Mutations in a minibinder against a STAS/SEC14 domain-containing protein

The starting design is a 74-residue minibinder that lays two of its three helices against a mostly helical, hydrophobic patch on the target, a STAS/SEC14 domain-containing protein from a Myxococcales bacterium.

Target sequence: MQDRFDTDTSQYPFVLVTIPSQRVPDEEVLRFIEGQRQMLARRSKHLMLCDARNGHAMPATQRKLFGDWLKESQASSGRYTAGMAIVVDNALIRGALTAVLWLVEPACPTKAVGTVEEGFAYLTECGERAGMSGVRELLDAARRVRRSA

Starting design: MEYETFLEKLDLVKKALKEIKAGSKEERLKLLEEIFDFIFELVDYSPFSPEEKKKLKKIVEKYKKEEKEEIESQ

Predicted starting complex, target first:
């Protein structure tokens, strides 16, 4: 059970975010957002895998907090997040998210994918397009850690 | 994003949602409510004029109603 947002930067510039499987208090959303703000303040390119396979729908108040954050972070995310893959294994939810991303127009390259491996493949493309060095080695190491964990 | 581009993407979203075949009727109706709540929020946060937002909200409400009726008829 995932009862909070988790941001794992142990393999930075690869970042793993895990979405909680249950509703969380607004304070947890704010702590997560502050962590994202601090990560963007590094002013360094990174790749983000967002594991939402067990995610729970957020209430409207929390969607507003993320909306405000997206607006605040638009310039820095566009500059430093080379790619974001959102892993959603439910085909219904993934299809809906893919369509909605057309409207959102995220500041960084973003894709909804069905598996973790599809996420790593997308992030490899993103990192290489952004000119990051050692992307394949970075993500191969991240794959090994996830399989061992 | 320009108003006309937003309209074109909104129409594409409606068509894409219509093509989703996965899930039970109940799951699809619940997701429909959540997606359209989010789309209304996107309009509210947009830089469009109050008159443009009013027009967009009417279109979004129409699309939601049409998709809901289609799901319920299946």
């Amino acid at each position: 059970m995932q009862d909070r947002f988790d941001t794992d930067t142990s393999q930075y510039p690869f970042v793993l975010v895990t979405i909680p499987s249950q509703r969380v208090p607004d304070e947890e959303v704010l702590r997560f957002i502050e962590g994202q703000r601090q990560m963007l303040a590094r002013r360094s390119k990174h790749l983000m895998l967002c594991d939402a396979r067990n995610g729970h729908a957020m209430p409207a108040t929390q969607r507003k907090l993320f909306g405000d954050w997206l607006k605040e972070s638009q310039a820095s995310s566009g500059r430093y997040t080379a790619g974001m893959a959102i892993v959603v294994d439910n085909a219904l939810i993934r299809g809906a998210l893919t369509a909605v991303l057309w409207l959102v127009e995220p500041a960084c390259p973003t894709k909804a994918v069905g598996t973790v491996e599809e996420g790593f493949a997308y992030l490899t493309e993103c990192g290489e397009r952004a000119g990051m060095s050692g992307v394949r080695e970075l993500l191969d190491a991240a794959r090994r850690v996830r399989r061992s964990a | 994003m320009e108003y006309e581009t937003f309209l074109e993407k909104l129409d594409l979203v409606k068509k894409a949602l219509k093509e989703i075949k996965a899930g039970s009727k109940e799951e699809r109706l619940k997701l429909l409510e959540e997606i359209f709540d989010f789309i209304f929020e996107l309009v509210d946060y947009s830089p469009f004029s109050p008159e443009e937002k009013k027009k967009l909200k009417k279109i979004v409400e129409k699309y939601k109603k049409e998709e809901k009726e289609e799901i319920e008829s299946q």

Binder helix 1 runs along target A96, A99, W102 and L103, and helix 2 covers target L92, A96, V100, L103 and V104. The loop between them sits around target L92. Two salt bridges flank the patch, binder K9 to target E105 and binder E41 to target R63.

All structures and outcomes here are computed: a prediction, not an assay, decides each comparison. Each variant carries binder mutations made on the template, the best design so far, and is judged against it.

1. With I20L and F38Y, predicted binding goes up. Binder L20 in the loop covers target L92, G95 and A96, as the isoleucine does, and Y38 in helix 2 keeps an aromatic ring against target V100 and V104. Binder A22 loses touch with target A91. These contacts do not explain the gain, and neither mutation can be credited alone. This variant becomes the template.

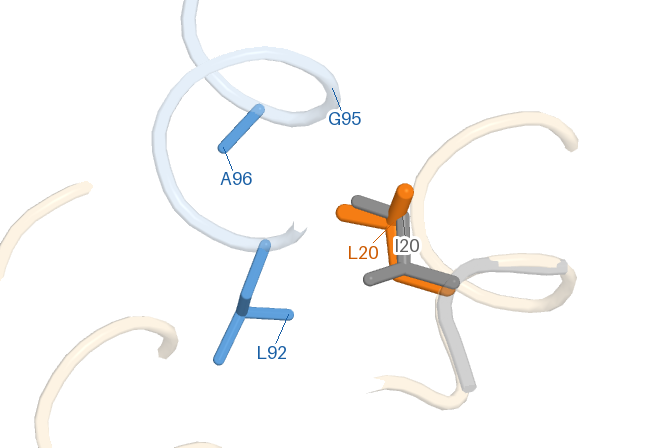
Binder I20L with target L92, G95 and A96, showing the old side chain in gray, the new one in orange and target residues in blue. Dashes in these pictures mark polar contacts in a single prediction; the discussion ignores those that don't recur across predictions.

2. Predicted consequence of L12I, L20A, L31Y and Y45H: greatly weakened binding. In the template, binder L12 meets target W102, binder L20 and L31 share target L92 and A96, and binder Y45 grazes target K71. The variant cannot be placed reliably, so its contacts are unknown. Alanine may leave a gap near target L92 while tyrosine crowds the same area, but the four mutations cannot be separated. The template stays.

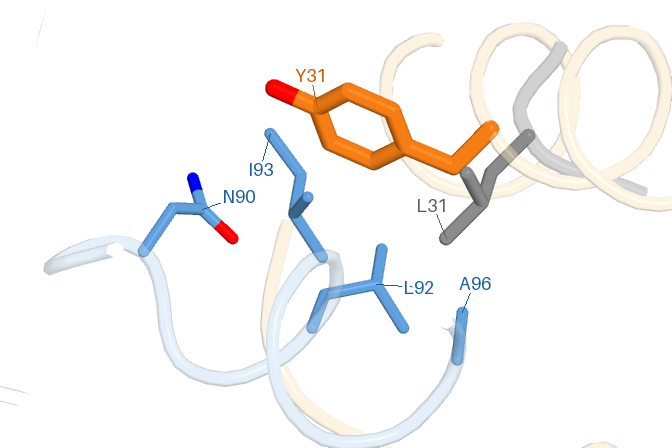
Binder L31Y beside target N90, L92, I93 and A96.

3. L10I, L12I, L17T and E41N on the target: probable impairment, predicted to be large. In the template, binder L10 brushes target L103, L12 rests on target W102 and L17 on target A96, while E41 pairs with target R63. No dependable arrangement emerges for the variant. Asparagine lacks the charge for a salt bridge, and three new β-branched side chains may unsettle helix 1. None of the mutations is kept.

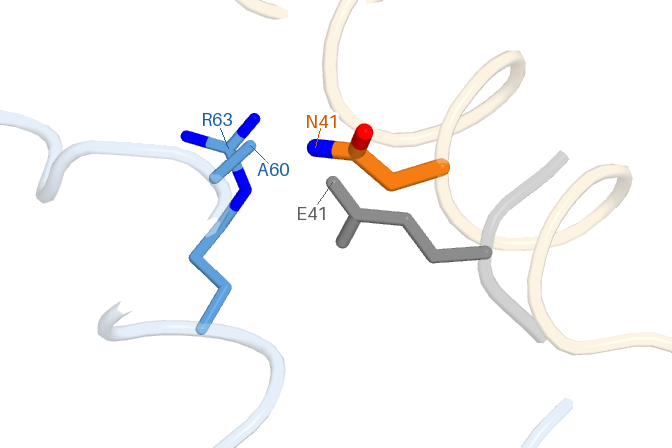
Binder E41N with target A60 and R63.

4. If K9R and A22V are made, binding is expected to improve. Binder R9 in helix 1 keeps the salt bridge to target E105, and also lies against target W102 and hydrogen-bonds to its backbone. Arginine's flat guanidinium group, with several donors, suits this double role. Binder V22 touches target L92 as the alanine does, and binder L10 settles onto target L103. The new contacts point toward arginine, though it is not tested alone. Both mutations enter the template.

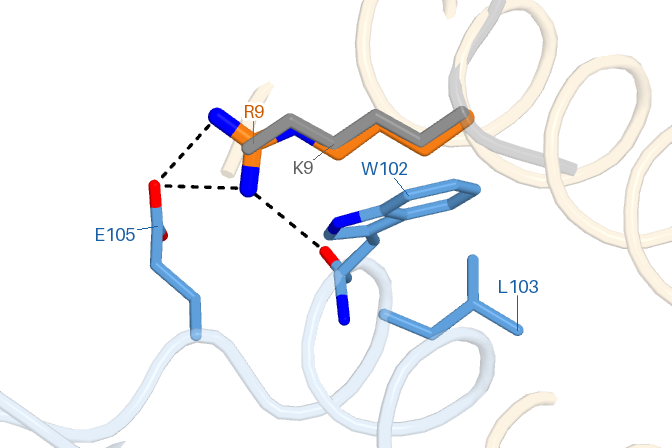
Binder K9R with target W102, L103 and E105.

5. Following V22I and L31V, the binder is predicted to bind more strongly. In the loop, the longer I22 reaches target A91 as well as L92. In helix 2, the shorter V31 keeps target L92 but gives up A96, and binder I39 gains contact with target V100. Growing one side chain while trimming another may let the binder seat better around target L92. The pair is carried forward.

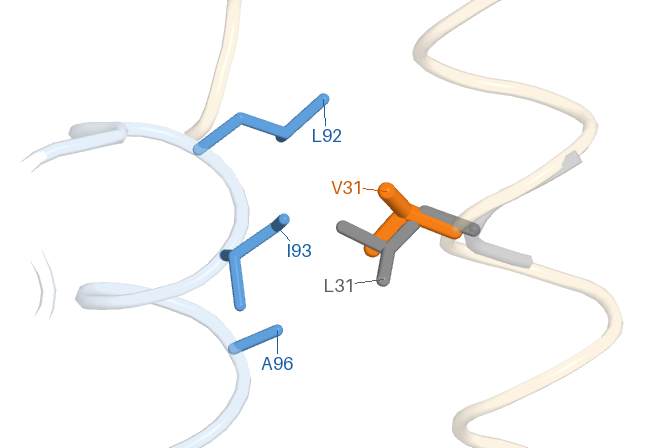
Binder L31V near target L92, I93 and A96.

6. Against the target, the variant with M1V, L12H, L17M and E27L is predicted to perform far worse than the template. Binder V1 loses methionine's contact with target E105. Binder H12 and M17 still meet target W102 and A96 respectively, and L27 touches target L92 more fully than the glutamate does. Binder R9 gains target L103 but loses its hydrogen bond to W102, while binder V13 leaves target L103 and binder I39 leaves target V100. This suggests a shift along helix 1, with no single cause evident. The template is unchanged.

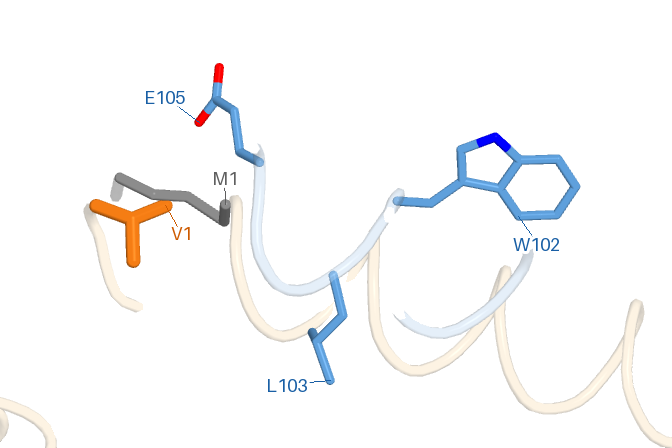
Binder M1V with target W102, L103 and E105.

7. With F6M and E27H, computed binding goes down sharply. In the template, binder F6 in helix 1 lies on target L103, and E27 in helix 2 only skims target L92. The variant's position is too uncertain to read contacts from. Trading a rigid ring for a flexible chain could loosen the cover over target L103, although the histidine may also contribute. Both mutations are dropped.

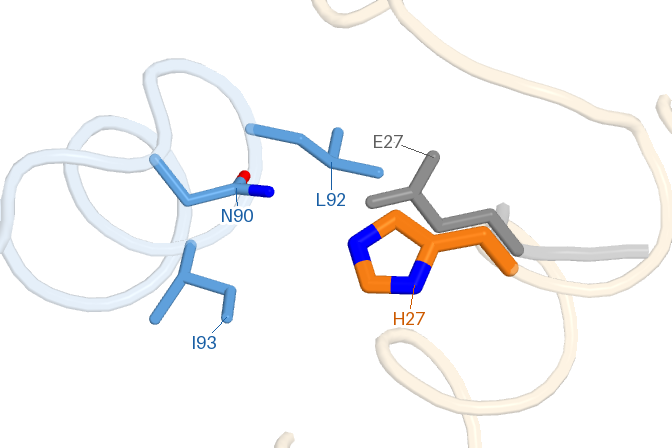
Binder E27H near target N90, L92 and I93.

8. Modelled consequence of F6Y and L17R: much weaker binding. The template sets binder F6 against target L103 and binder L17 against target A96, whereas the variant has no trustworthy placement. Both mutations bring polar groups to nonpolar contacts, and burying arginine's charge beside a small alanine would plausibly be costly. The template stays.

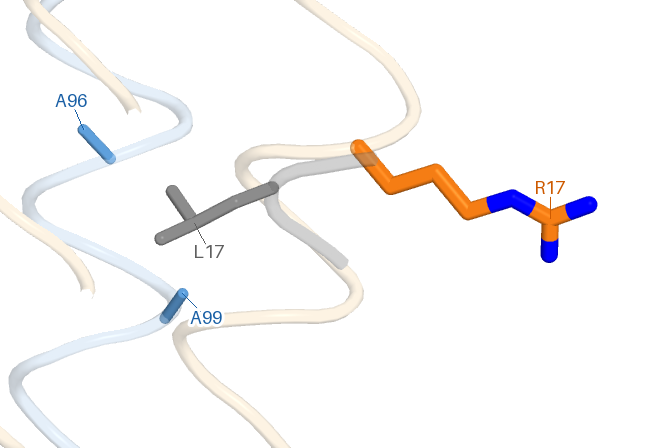
Binder L17R, with the variant laid onto the template's pose, beside target A96 and A99.

9. L12I, Y38F, L42Y and I71V on the target: a predicted improvement. Binder I12 keeps the contact with target W102, though binder A16 loses it. In helix 2, the restored F38 retains target V100 and releases V104, while Y42 retains target V104 and releases L103. Position 71 in helix 3 has no lasting target contact either way. The contacts do not account for the gain. L12I, also present in variants 2 and 3, is evidently tolerated in this setting. All four mutations join the template.

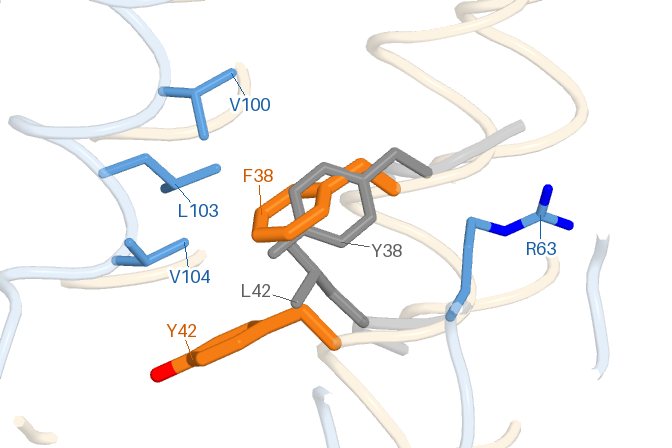
Binder Y38F and L42Y with target R63, V100, L103 and V104.

10. If K54E and E70D are made, predicted binding is essentially untouched. Both positions lie in binder helix 3, and neither engages the target steadily before or after. That probably explains why even a charge reversal makes so little difference. The template keeps K54 and E70.

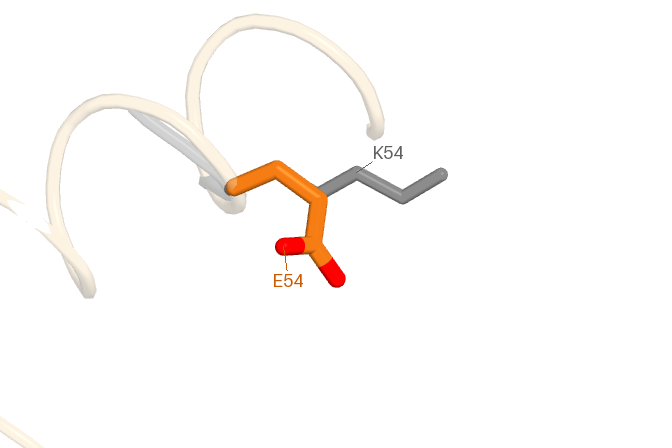
Binder K54E, with no target residue close enough to draw.

11. Following V43I and E72K, the binder is expected to bind far more weakly. Neither position 43 in helix 2 nor position 72 in helix 3 holds a stable target contact in either design, yet binder Y45 loses its packing against target K71. The effect seems indirect, perhaps through altered packing between the binder's helices, and the contacts leave its size unexplained. The variant is set aside.

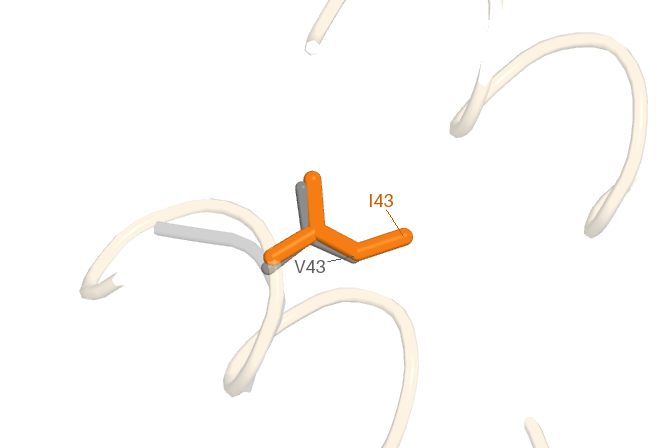
Binder V43I, with no target residue near enough to be shown.

12. Against the target, the L10F and E41Y variant performs far worse than the template in the prediction. Binder F10 only grazes target L103, where the leucine sits firmly. Binder Y41 gives up the packing and salt bridge with target R63, instead touching target G67 and hydrogen-bonding to the backbone of G67 and D68. Binder Y45 loses its packing on those two residues, and binder V13 leaves target W102. New contacts from binder R9, D37 and F38 to target L103, R63 and V104 respectively do not compensate. The new tyrosine may compete with binder Y45 while sacrificing a charge pair. The template stands.

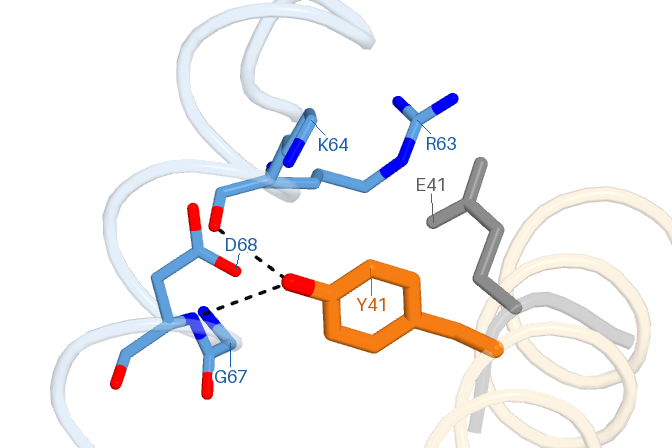
Binder E41Y with target R63, K64, G67 and D68.

13. With R28M and E34L, predicted binding goes down. In helix 2, binder M28 lies against target L92 as the arginine does, and L34 loses glutamate's faint contact with target A57. So small a change in contacts explains little. These charged residues may be useful for solvation or for stabilizing the helix, and the template retains both.

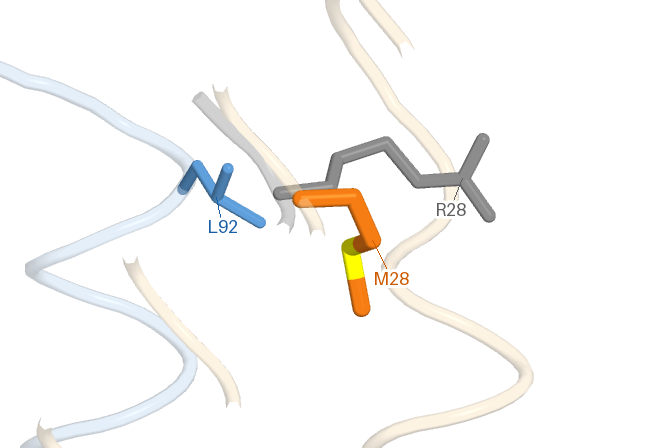
Binder R28M beside target L92.

14. Expected consequence of F6L and F38W: weakened binding. Binder L6 still touches target L103, and binder R9 adds packing against target E105. Binder W38, however, leaves target V100 for R63. The indole may be too large for the space phenylalanine fills, though F6L could share the responsibility. Neither mutation is carried forward.

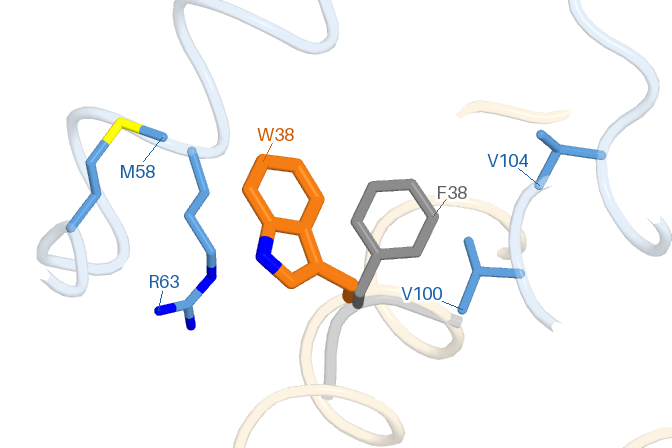
Binder F38W with target M58, R63, V100 and V104.

15. E27R and F38W on the target: a predicted impairment. Binder R27 stays peripheral, brushing target N90 as well as L92. Binder W38 again exchanges target V100 for R63. Seeing the same shift and outcome with a different partner mutation strengthens the inference that tryptophan fits poorly here. The template stays.

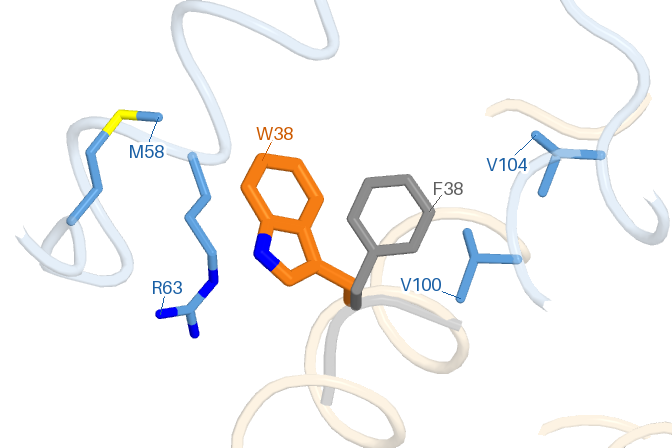
Binder F38W in this variant, alongside target M58, R63, V100 and V104.

16. Against the target, the L20M and E34I variant is computed to perform worse than the template. Binder M20 covers the same target L92, G95 and A96 as the leucine, but nearby binder I22 loses target A91. Binder I34 lacks glutamate's slight contact with target A57. Methionine may reshape the loop, or a hydrophobic residue at position 34 may be unfavorable, which would also fit variant 13. Neither mutation is kept.

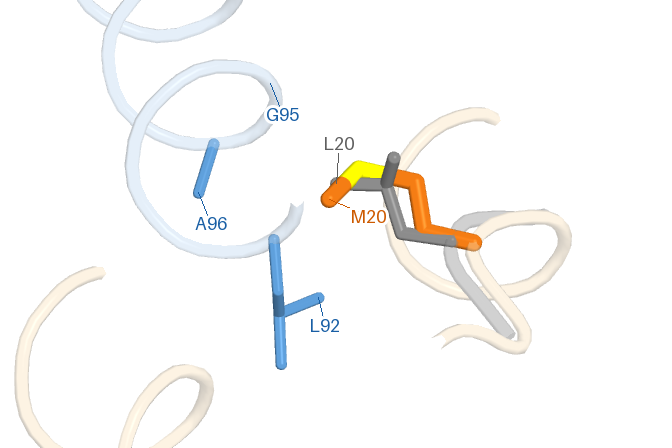
Binder L20M with target L92, G95 and A96.

The best design is variant 9, predicted to bind far better than the starting design and modelled with a confident interface. It differs from the start by K9R, L12I, I20L, A22I, L31V, L42Y and I71V.

Final design: MEYETFLERLDIVKKALKELKIGSKEERLKVLEEIFDFIFEYVDYSPFSPEEKKKLKKIVEKYKKEEKEEVESQ

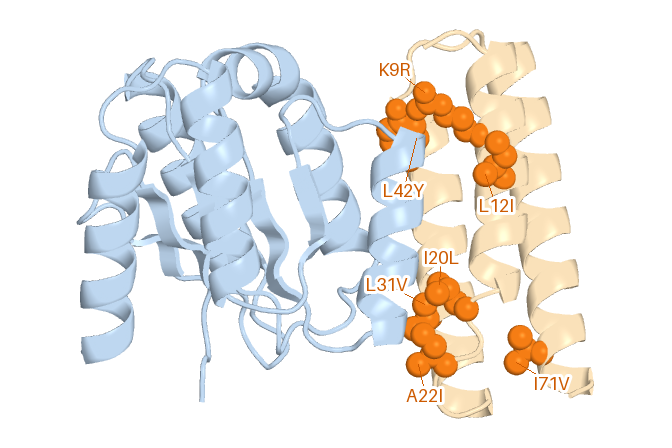
The whole final complex, with the target in pale blue, the binder in pale orange and side chains that differ from the start as orange spheres.

The predictions favor a closely fitted nonpolar cover over the target helix from A91 to V104. At one end, branched aliphatic residues at binder 20, 22 and 31 surround target L92, with binder L17 and I35 over target A96. At the other, binder F6, L10, V13 and I39 gather around target L103, and binder I12 meets target W102. Single aromatic rings at binder 38 and 42 cover target V100 and V104.

At the edges, the predictions favor matched polar groups: arginine at binder 9 for target E105 and W102, glutamate at 41 for target R63, and tyrosine at 45, which lies along target G67, D68 and K71 and hydrogen-bonds to D68.

Because the mutations come in groups, the cautions are inferences. The predictions disfavor replacing binder F6, L17 or E41, putting tryptophan at 38, shrinking 20 to alanine, and making the charged positions 28 and 34 hydrophobic. Changes away from the interface also need checking, since they can leave predicted binding intact or weaken it greatly.